# Reshaping a nanobody interface against a bacterial DUF1801 protein

The target, a bacterial DUF1801 domain-containing protein: MALREIILEFDAEISEAWKYRMPFFLFRQKMFCYLWIDRKTRQPYIGIVEGGKLTHPALIRGSRARMKIIRIEPEKDIPIKTIYNVLEMAQRFYQ

The starting binder, a nanobody (VHH): EVQLVESGGGLVQAGGSLRLSCAASGFTSSRGKMTWYRQAPGKEREWVAAIYYFGVTFYADSVKGRFTISRDNSKNTVYLQMNSLKPEDTAVYYCNVKFKTGSGRALNYWGQGTQVTVSS

Predicted structure:
Amino acid sequence: MALREIILEFDAEISEAWKYRMPFFLFRQKMFCYLWIDRKTRQPYIGIVEGGKLTHPALIRGSRARMKIIRIEPEKDIPIKTIYNVLEMAQRFYQ
Amino acid sequence: EVQLVESGGGLVQAGGSLRLSCAASGFTSSRGKMTWYRQAPGKEREWVAAIYYFGVTFYADSVKGRFTISRDNSKNTVYLQMNSLKPEDTAVYYCNVKFKTGSGRALNYWGQGTQVTVSS
């Protein structure tokens, strides 16, 4: 719940949609990021659609071809500044 | 109707301080980012600082450590505390807000600006 609100409040142009059985967030009508839960660890994460174009210590590629994720530790405070820093970098690839 | 009113500008000696305010009225649903920009004569408008609804802040390198942005969400007002002012900070300072209307459109609003002049 809190992660959804944090993402929506990043920029007024962000809208929420459901695609591929997960909540996606659109920026200027294009897929921007999404929220999912890692099936093995049960950790929530934010998927960054254009993450492959970014370098940031919080971004993890794993086995993904193009996207990167931010893992969210459920027992810790949500790292809002880190999330917004990554979202600021990502939005620059959208027109 | 959305209105942004900047205040707090003026003439100050180098090393001094000023506190700018930007009061926003007429919002329907926006809790988004509020931003300060500045423009010196003959220069392009420059981003200065931003604050998000949840209190996260970002600063341009040229002002980091000297300027502090804050907001009062109950009044839709953002503040810019400017300390250790330099002649290079002389500019018209503009407040910018982006908000989503009741129809879901995102609109981008600018204030008229407030002059800050720093003398040596």
């Amino acid at each position: 719940m809190a992660l959804r609100e944090i993402i929506l409040e990043f920029d007024a142009e962000i809208s929420e949609a459901w695609k591929y059985r997960m909540p996606f967030f659109l920026f200027r009508q294009k897929m921007f990021c999404y929220l999912w839960i890692d099936r093995k660890t049960r950790q929530p994460y934010i998927g960054i659609v254009e993450g492959g174009k970014l370098t940031h210590p919080a971004l993890i590629r794993g086995s993904r071809a193009r996207m990167k994720i931010i893992r969210i530790e459920p027992e810790k405070d949500i790292p809002i500044k880190t999330i917004y820093n990554v979202l600021e970098m990502a939005q620059r690839f959208y027109q | 109707e959305v209105q942004l009113v900047e205040s707090g500008g003026g003439l100050v000696q180098a090393g001094g301080s000023l506190r700018l305010s930007c009061a926003a009225s007429g919002f329907t649903s926006s809790r988004g980012k509020m931003t300060w920009y500045r423009q010196a004569p003959g220069k392009e408008r420059e981003w200065v600082a931003a604050i998000y609804y949840f209190g996260v802040t970002f600063y341009a390198d040229s002002v980091k450590g000297r300027f502090t942005i804050s907001r009062d969400n109950s009044k839709n007002t953002v503040y810019l505390q400017m300390n250790s002012l330099k002649p290079e900070d002389t500019a018209v300072y503009y407040c910018n807000v982006k908000f989503k209307t009741g129809s879901g459109r995102a609109l981008n609003y600018w204030g008229q600006g407030t002059q800050v002049t720093v003398s040596s």

The site combined a helical face, where target I6, F10, I80 and Y84 lay among polar E9, K81, N85 and E88, with an acidic loop at target D11, A12 and E13. The binder's CDR2 covered the helices, CDR3 met the loop, and CDR1 supplied salt bridges. Numbering is sequential along each chain and follows no antibody scheme.

All structures and binding changes were computed, with nothing measured in the lab. Each candidate was made from the baseline, the best design up to that point, and compared with it.

## CDR2 and the first helix

Owing to Y53->V and F54->L, the complex was predicted to strengthen. V53 only grazed target E9, as the tyrosine had. L54 kept the phenylalanine's packing against target I6 and E9 but gave up E5 and I80. In CDR1, R31 let go of target E9, and K33 moved its salt bridge from target E88 to D11. Neither change could be credited alone, and both entered the baseline.

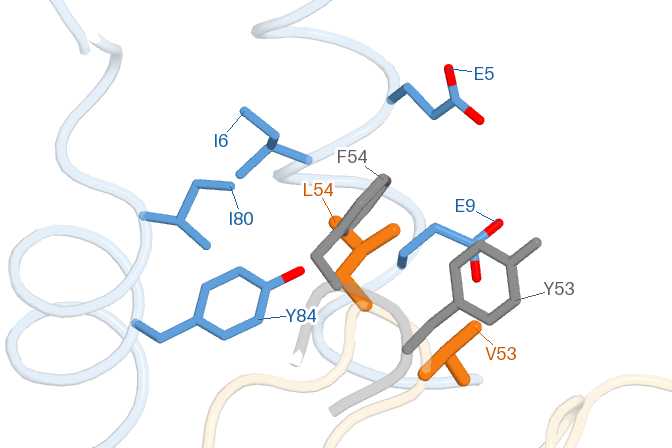
F54->L and Y53->V are shown near target E5, I6, E9 and I80, with old side chains gray, new ones orange and target residues blue. Only one of the repeated predictions is pictured each time, with dashes for its possible hydrogen bonds; a bond that most other predictions lack is treated as absent in the text.

## CDR3 and the acidic loop

Predicted binding after V56->W, K98->Y and K100->L was far worse than that of the baseline. V56 had rested on target I80, K81 and Y84, K98 had paired with target D11 and E13, and K100 had hydrogen-bonded to the target backbone at A12 and I14. The candidate could not be placed reliably, so added bulk and lost charge were both possible causes.

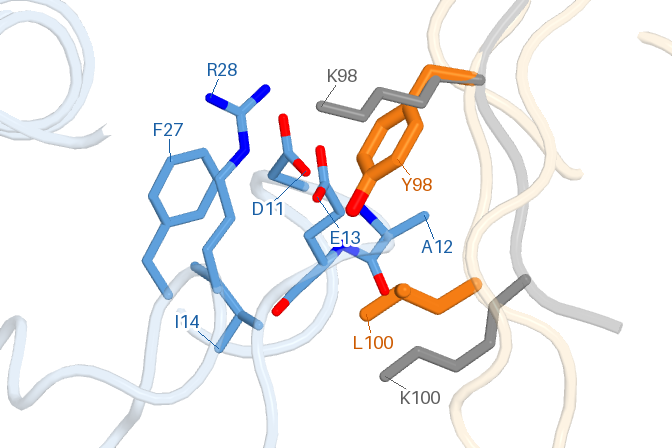
K98->Y and K100->L are laid onto the earlier pose, near target D11, A12, E13 and I14.

K98->A with F99->I probably made no difference to predicted binding, and the baseline stayed. A98 lost the salt bridges to target D11 and E13 and merely brushed A12, as binder residue 99 did before and after. Those bridges thus seemed dispensable, perhaps because they were exposed to water or offset by repulsion between the lysine and target R28.

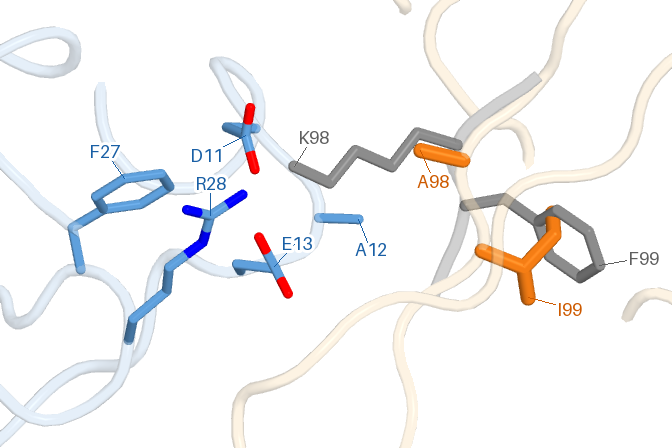
K98->A and F99->I are shown with target D11, A12, E13 and R28.

With V53->R and K100->M, the modelled complex weakened greatly, and no dependable pose emerged. Methionine resembles lysine in shape but lacks the amino group that had bonded to the target backbone at A12 and I14. That loss was a plausible cause, although the large arginine introduced near target E9 may have contributed.

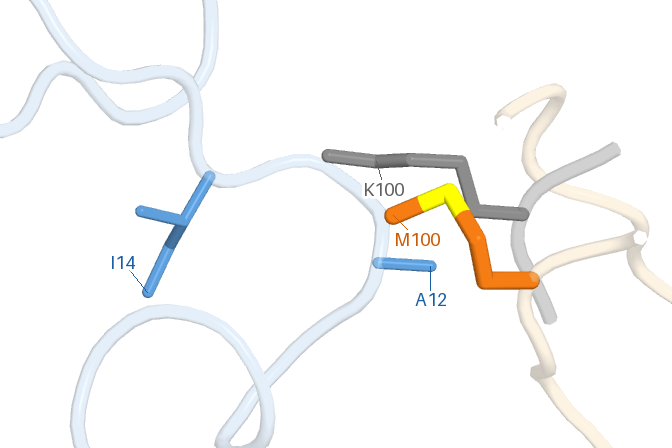
K100->M is shown with target A12 and I14.

## CDR2 and the helix around target Y84

Computed binding after Y52->R was far poorer than the baseline's. The tyrosine had lain against target F10, Y84 and E88 and hydrogen-bonded to E88. Arginine might have paired with that glutamate, but the candidate found no convincing placement, suggesting that a long, charged side chain fitted badly here.

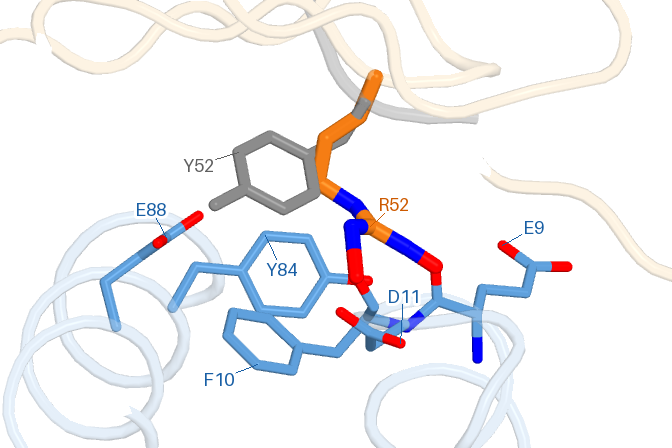
Y52->R is shown with target F10, Y84 and E88.

Y52->A probably improved binding, according to the prediction. Alanine touched only target Y84, but binder K33 now lay against target F10 and regained its salt bridge to E88, while framework W47 reached target N85. Removing the ring may have made room for the lysine, outweighing the contacts that CDR2 lost with target I6 and K81. A52 joined the baseline.

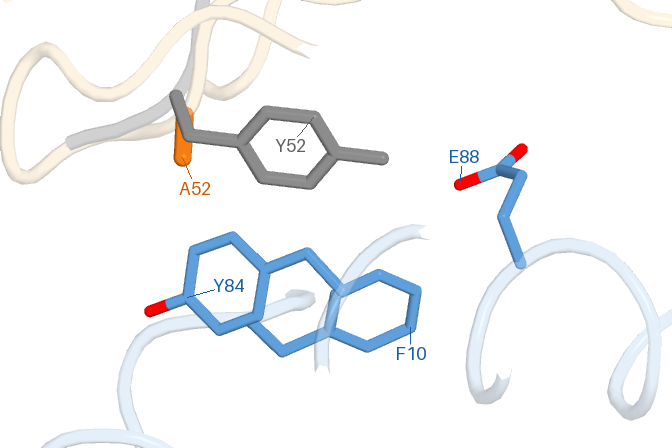
Y52->A is shown with target F10, Y84 and E88.

Owing to V56->L and Y59->L, the predicted complex weakened sharply. L56 still met target I80 and K81 but no longer Y84, and residue 59 lost its backbone hydrogen bond to target N85. Binder K33 left target F10 and bonded to Q91, while binder W47 shifted toward target E88 and R92. The longer leucine at 56 may have displaced the interface, though it was not tried alone.

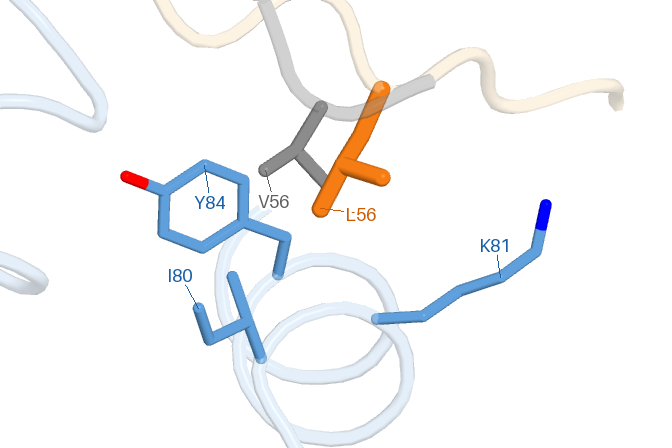
V56->L is shown with target I80, K81 and Y84.

After S29->V, F58->L and L107->I, predicted binding was better than the baseline's, and all three were carried forward. F58 had contacted target F10, Y84 and E88, whereas L58 settled on target Y84 and N85. Binder W47 gained a hydrogen bond to target E88, and binder T57 a backbone hydrogen bond to target K81. Residues 29 in CDR1 and 107 in CDR3 had no lasting target contact before or after.

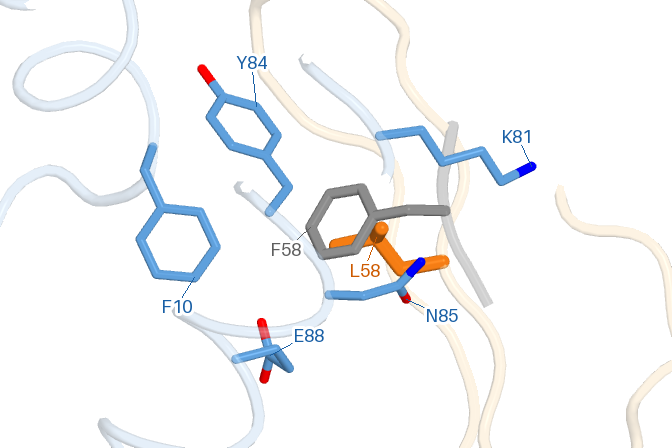
F58->L is shown with target F10, Y84, N85 and E88.

L58->F was predicted to impair binding. The ring returned to target F10, Y84 and E88, and the hydrogen bonds just gained by binder W47 and T57 disappeared. This reversal isolated position 58: leucine itself helped, apparently by letting its neighbours engage the helix.

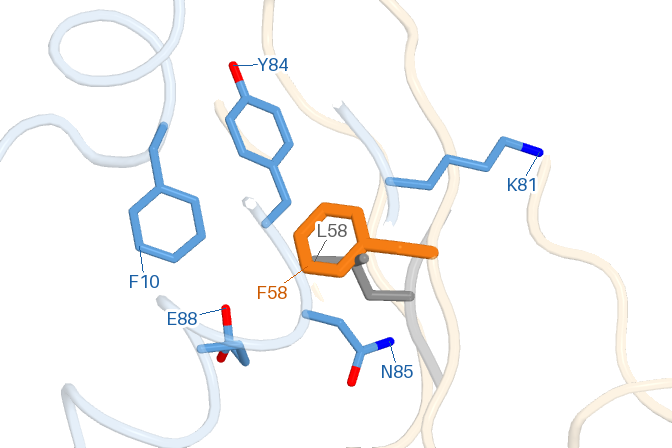
L58->F is shown with target F10, K81, Y84 and E88.

## CDR1 between target D11 and E88

With K33->R, T57->L and A106->P, the modelled complex became much weaker. R33 kept the salt bridge to target E88 and bonded to the backbone of F10, but lost D11. L57 lacked the backbone bond to target K81. P106 covered target A12 and E13 as alanine had, yet binder K100 lost its bond to target I14. With losses in every CDR, no single change could be blamed.

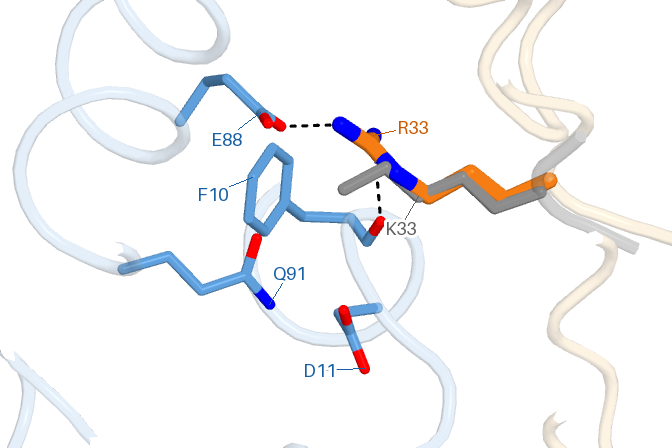
K33->R is shown with target F10, D11 and E88.

Expected binding after K33->Q and V53->Q fell below the baseline's. Q33 hydrogen-bonded to the backbone of target F10 but, being neutral, could not replace the salt bridges to D11 and E88. Q53 skimmed target E9 just as valine had, making position 33 the likelier cause.

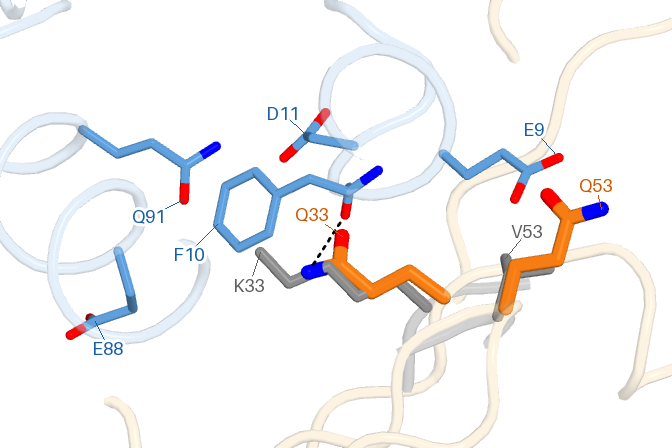
K33->Q and V53->Q are shown with target E9, F10, D11 and E88.

K33->F, L58->T and K100->W were predicted to impair binding severely, and no trustworthy pose was found. Aromatic rings replaced the lysines that had engaged target D11, E88 and the I14 backbone, while threonine offered less nonpolar surface to target Y84. Any of these could have mattered.

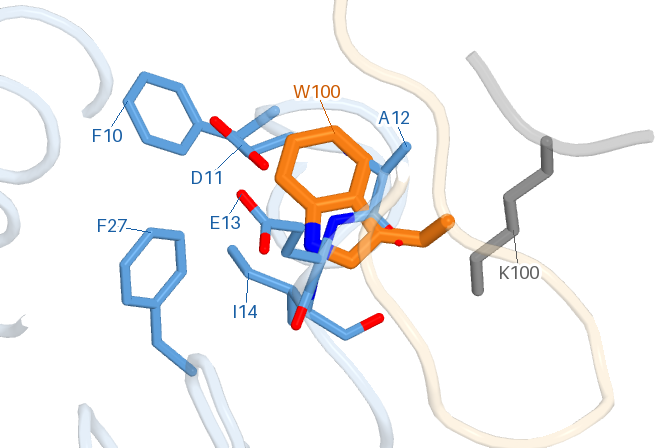
K100->W is laid onto the earlier pose, near target A12, E13, I14 and F27.

Owing to K33->N alone, the computed complex weakened. The short amide bonded to the backbone of target E9, giving up the packing on F10 and the salt bridges to D11 and E88. Binder W47 also lost its bond to target E88. Position 33 appeared to need reach, positive charge or both.

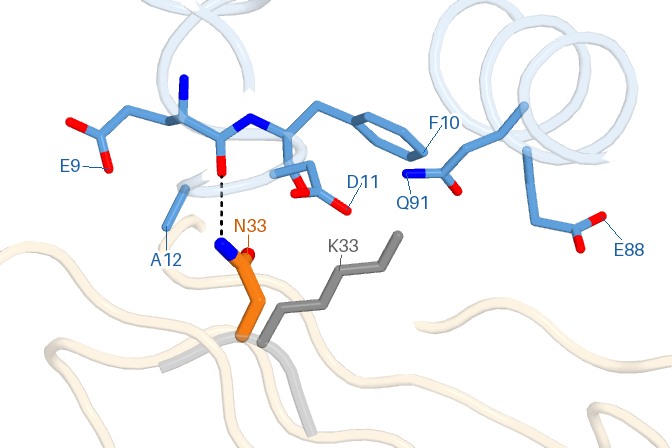
K33->N is shown with target E9, F10, D11 and E88.

## Side chains around target E9 and F10

Modelled binding after L54->M and L58->F was far worse than that of the baseline. M54 held target E9 but lost I6. F58 again lay against target F10, and the hydrogen bonds from binder W47 and T57 again vanished. The drop exceeded that for L58->F alone, suggesting that methionine added a cost.

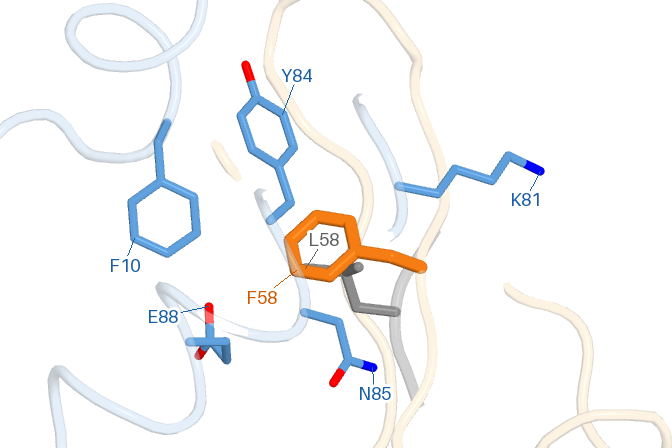
L58->F is shown with target F10, Y84, N85 and E88.

L54->S probably impaired binding, the prediction indicated. Leucine had nestled against target I6 and E9, whereas serine made only glancing contact with target Y84. No other contacts changed, which pointed to lost nonpolar packing on the first helix.

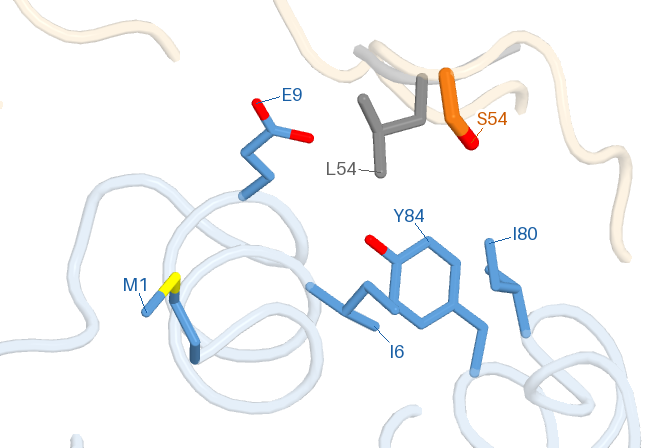
L54->S is shown with target I6, E9 and Y84.

With L58->M and K100->V, the predicted complex weakened. Like phenylalanine, M58 lay on target F10, Y84 and E88 and left N85. V100 still touched target A12, but its side chain could not hydrogen-bond to the I14 backbone. The two effects could not be separated.

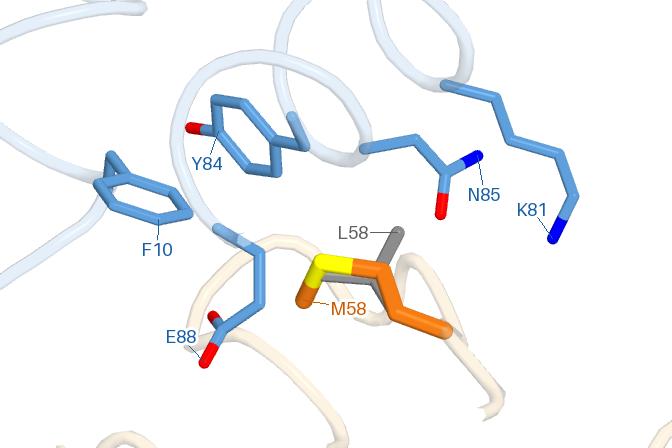
L58->M is shown with target F10, Y84, N85 and E88.

After K33->R alone, computed binding was worse than the baseline's. Arginine kept target F10 and E88 and added hydrogen bonds to Q91 and the F10 backbone, but lost D11. Binder T57 also lost its bond to target K81. Positive charge was evidently not enough, and the slimmer lysine may have fitted better between the acidic residues.

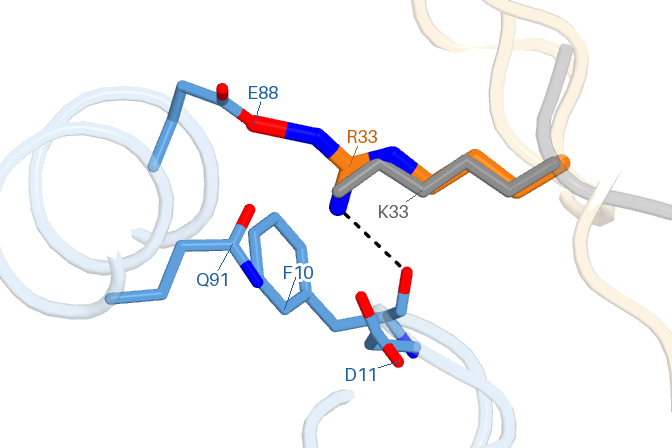
K33->R is shown with target F10, D11, E88 and Q91.

## The whole interface

The best design carried S29->V, Y52->A, Y53->V, F54->L, F58->L and L107->I. It was predicted to bind far better than the starting nanobody, with a confidently modelled interface.

Its sequence: EVQLVESGGGLVQAGGSLRLSCAASGFTVSRGKMTWYRQAPGKEREWVAAIAVLGVTLYADSVKGRFTISRDNSKNTVYLQMNSLKPEDTAVYYCNVKFKTGSGRAINYWGQGTQVTVSS

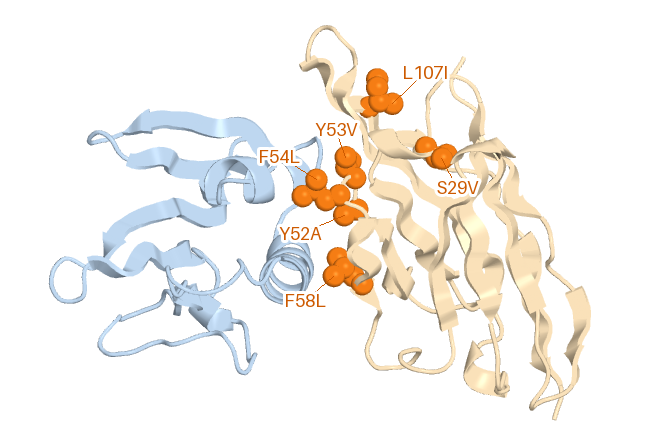
The whole complex is shown with the target pale blue, the binder pale orange and the side chains that differ from the start as orange spheres.

On the target's helical face, the predictions favored modestly sized nonpolar side chains in CDR2: alanine at 52 and leucine at 58 against target Y84, leucine at 54 against target I6 and E9, and valine at 56 against target I80, K81 and Y84. Around these, they favored lysine at binder position 33, bridging target D11 and E88, and a fit that let binder W47 and T57 hydrogen-bond to target E88 and K81.

At the acidic loop, binder K100 seemed worth keeping for its bond to the target backbone. Every candidate that replaced it fared worse, although each also carried other changes. Binder K98 looked less important despite its salt bridges.

In the binder, the predictions argued against arginine at 52, serine at 54, phenylalanine at 58, and arginine or asparagine at 33. Larger side chains at 56 also looked unfavorable, though only on the evidence of combined changes.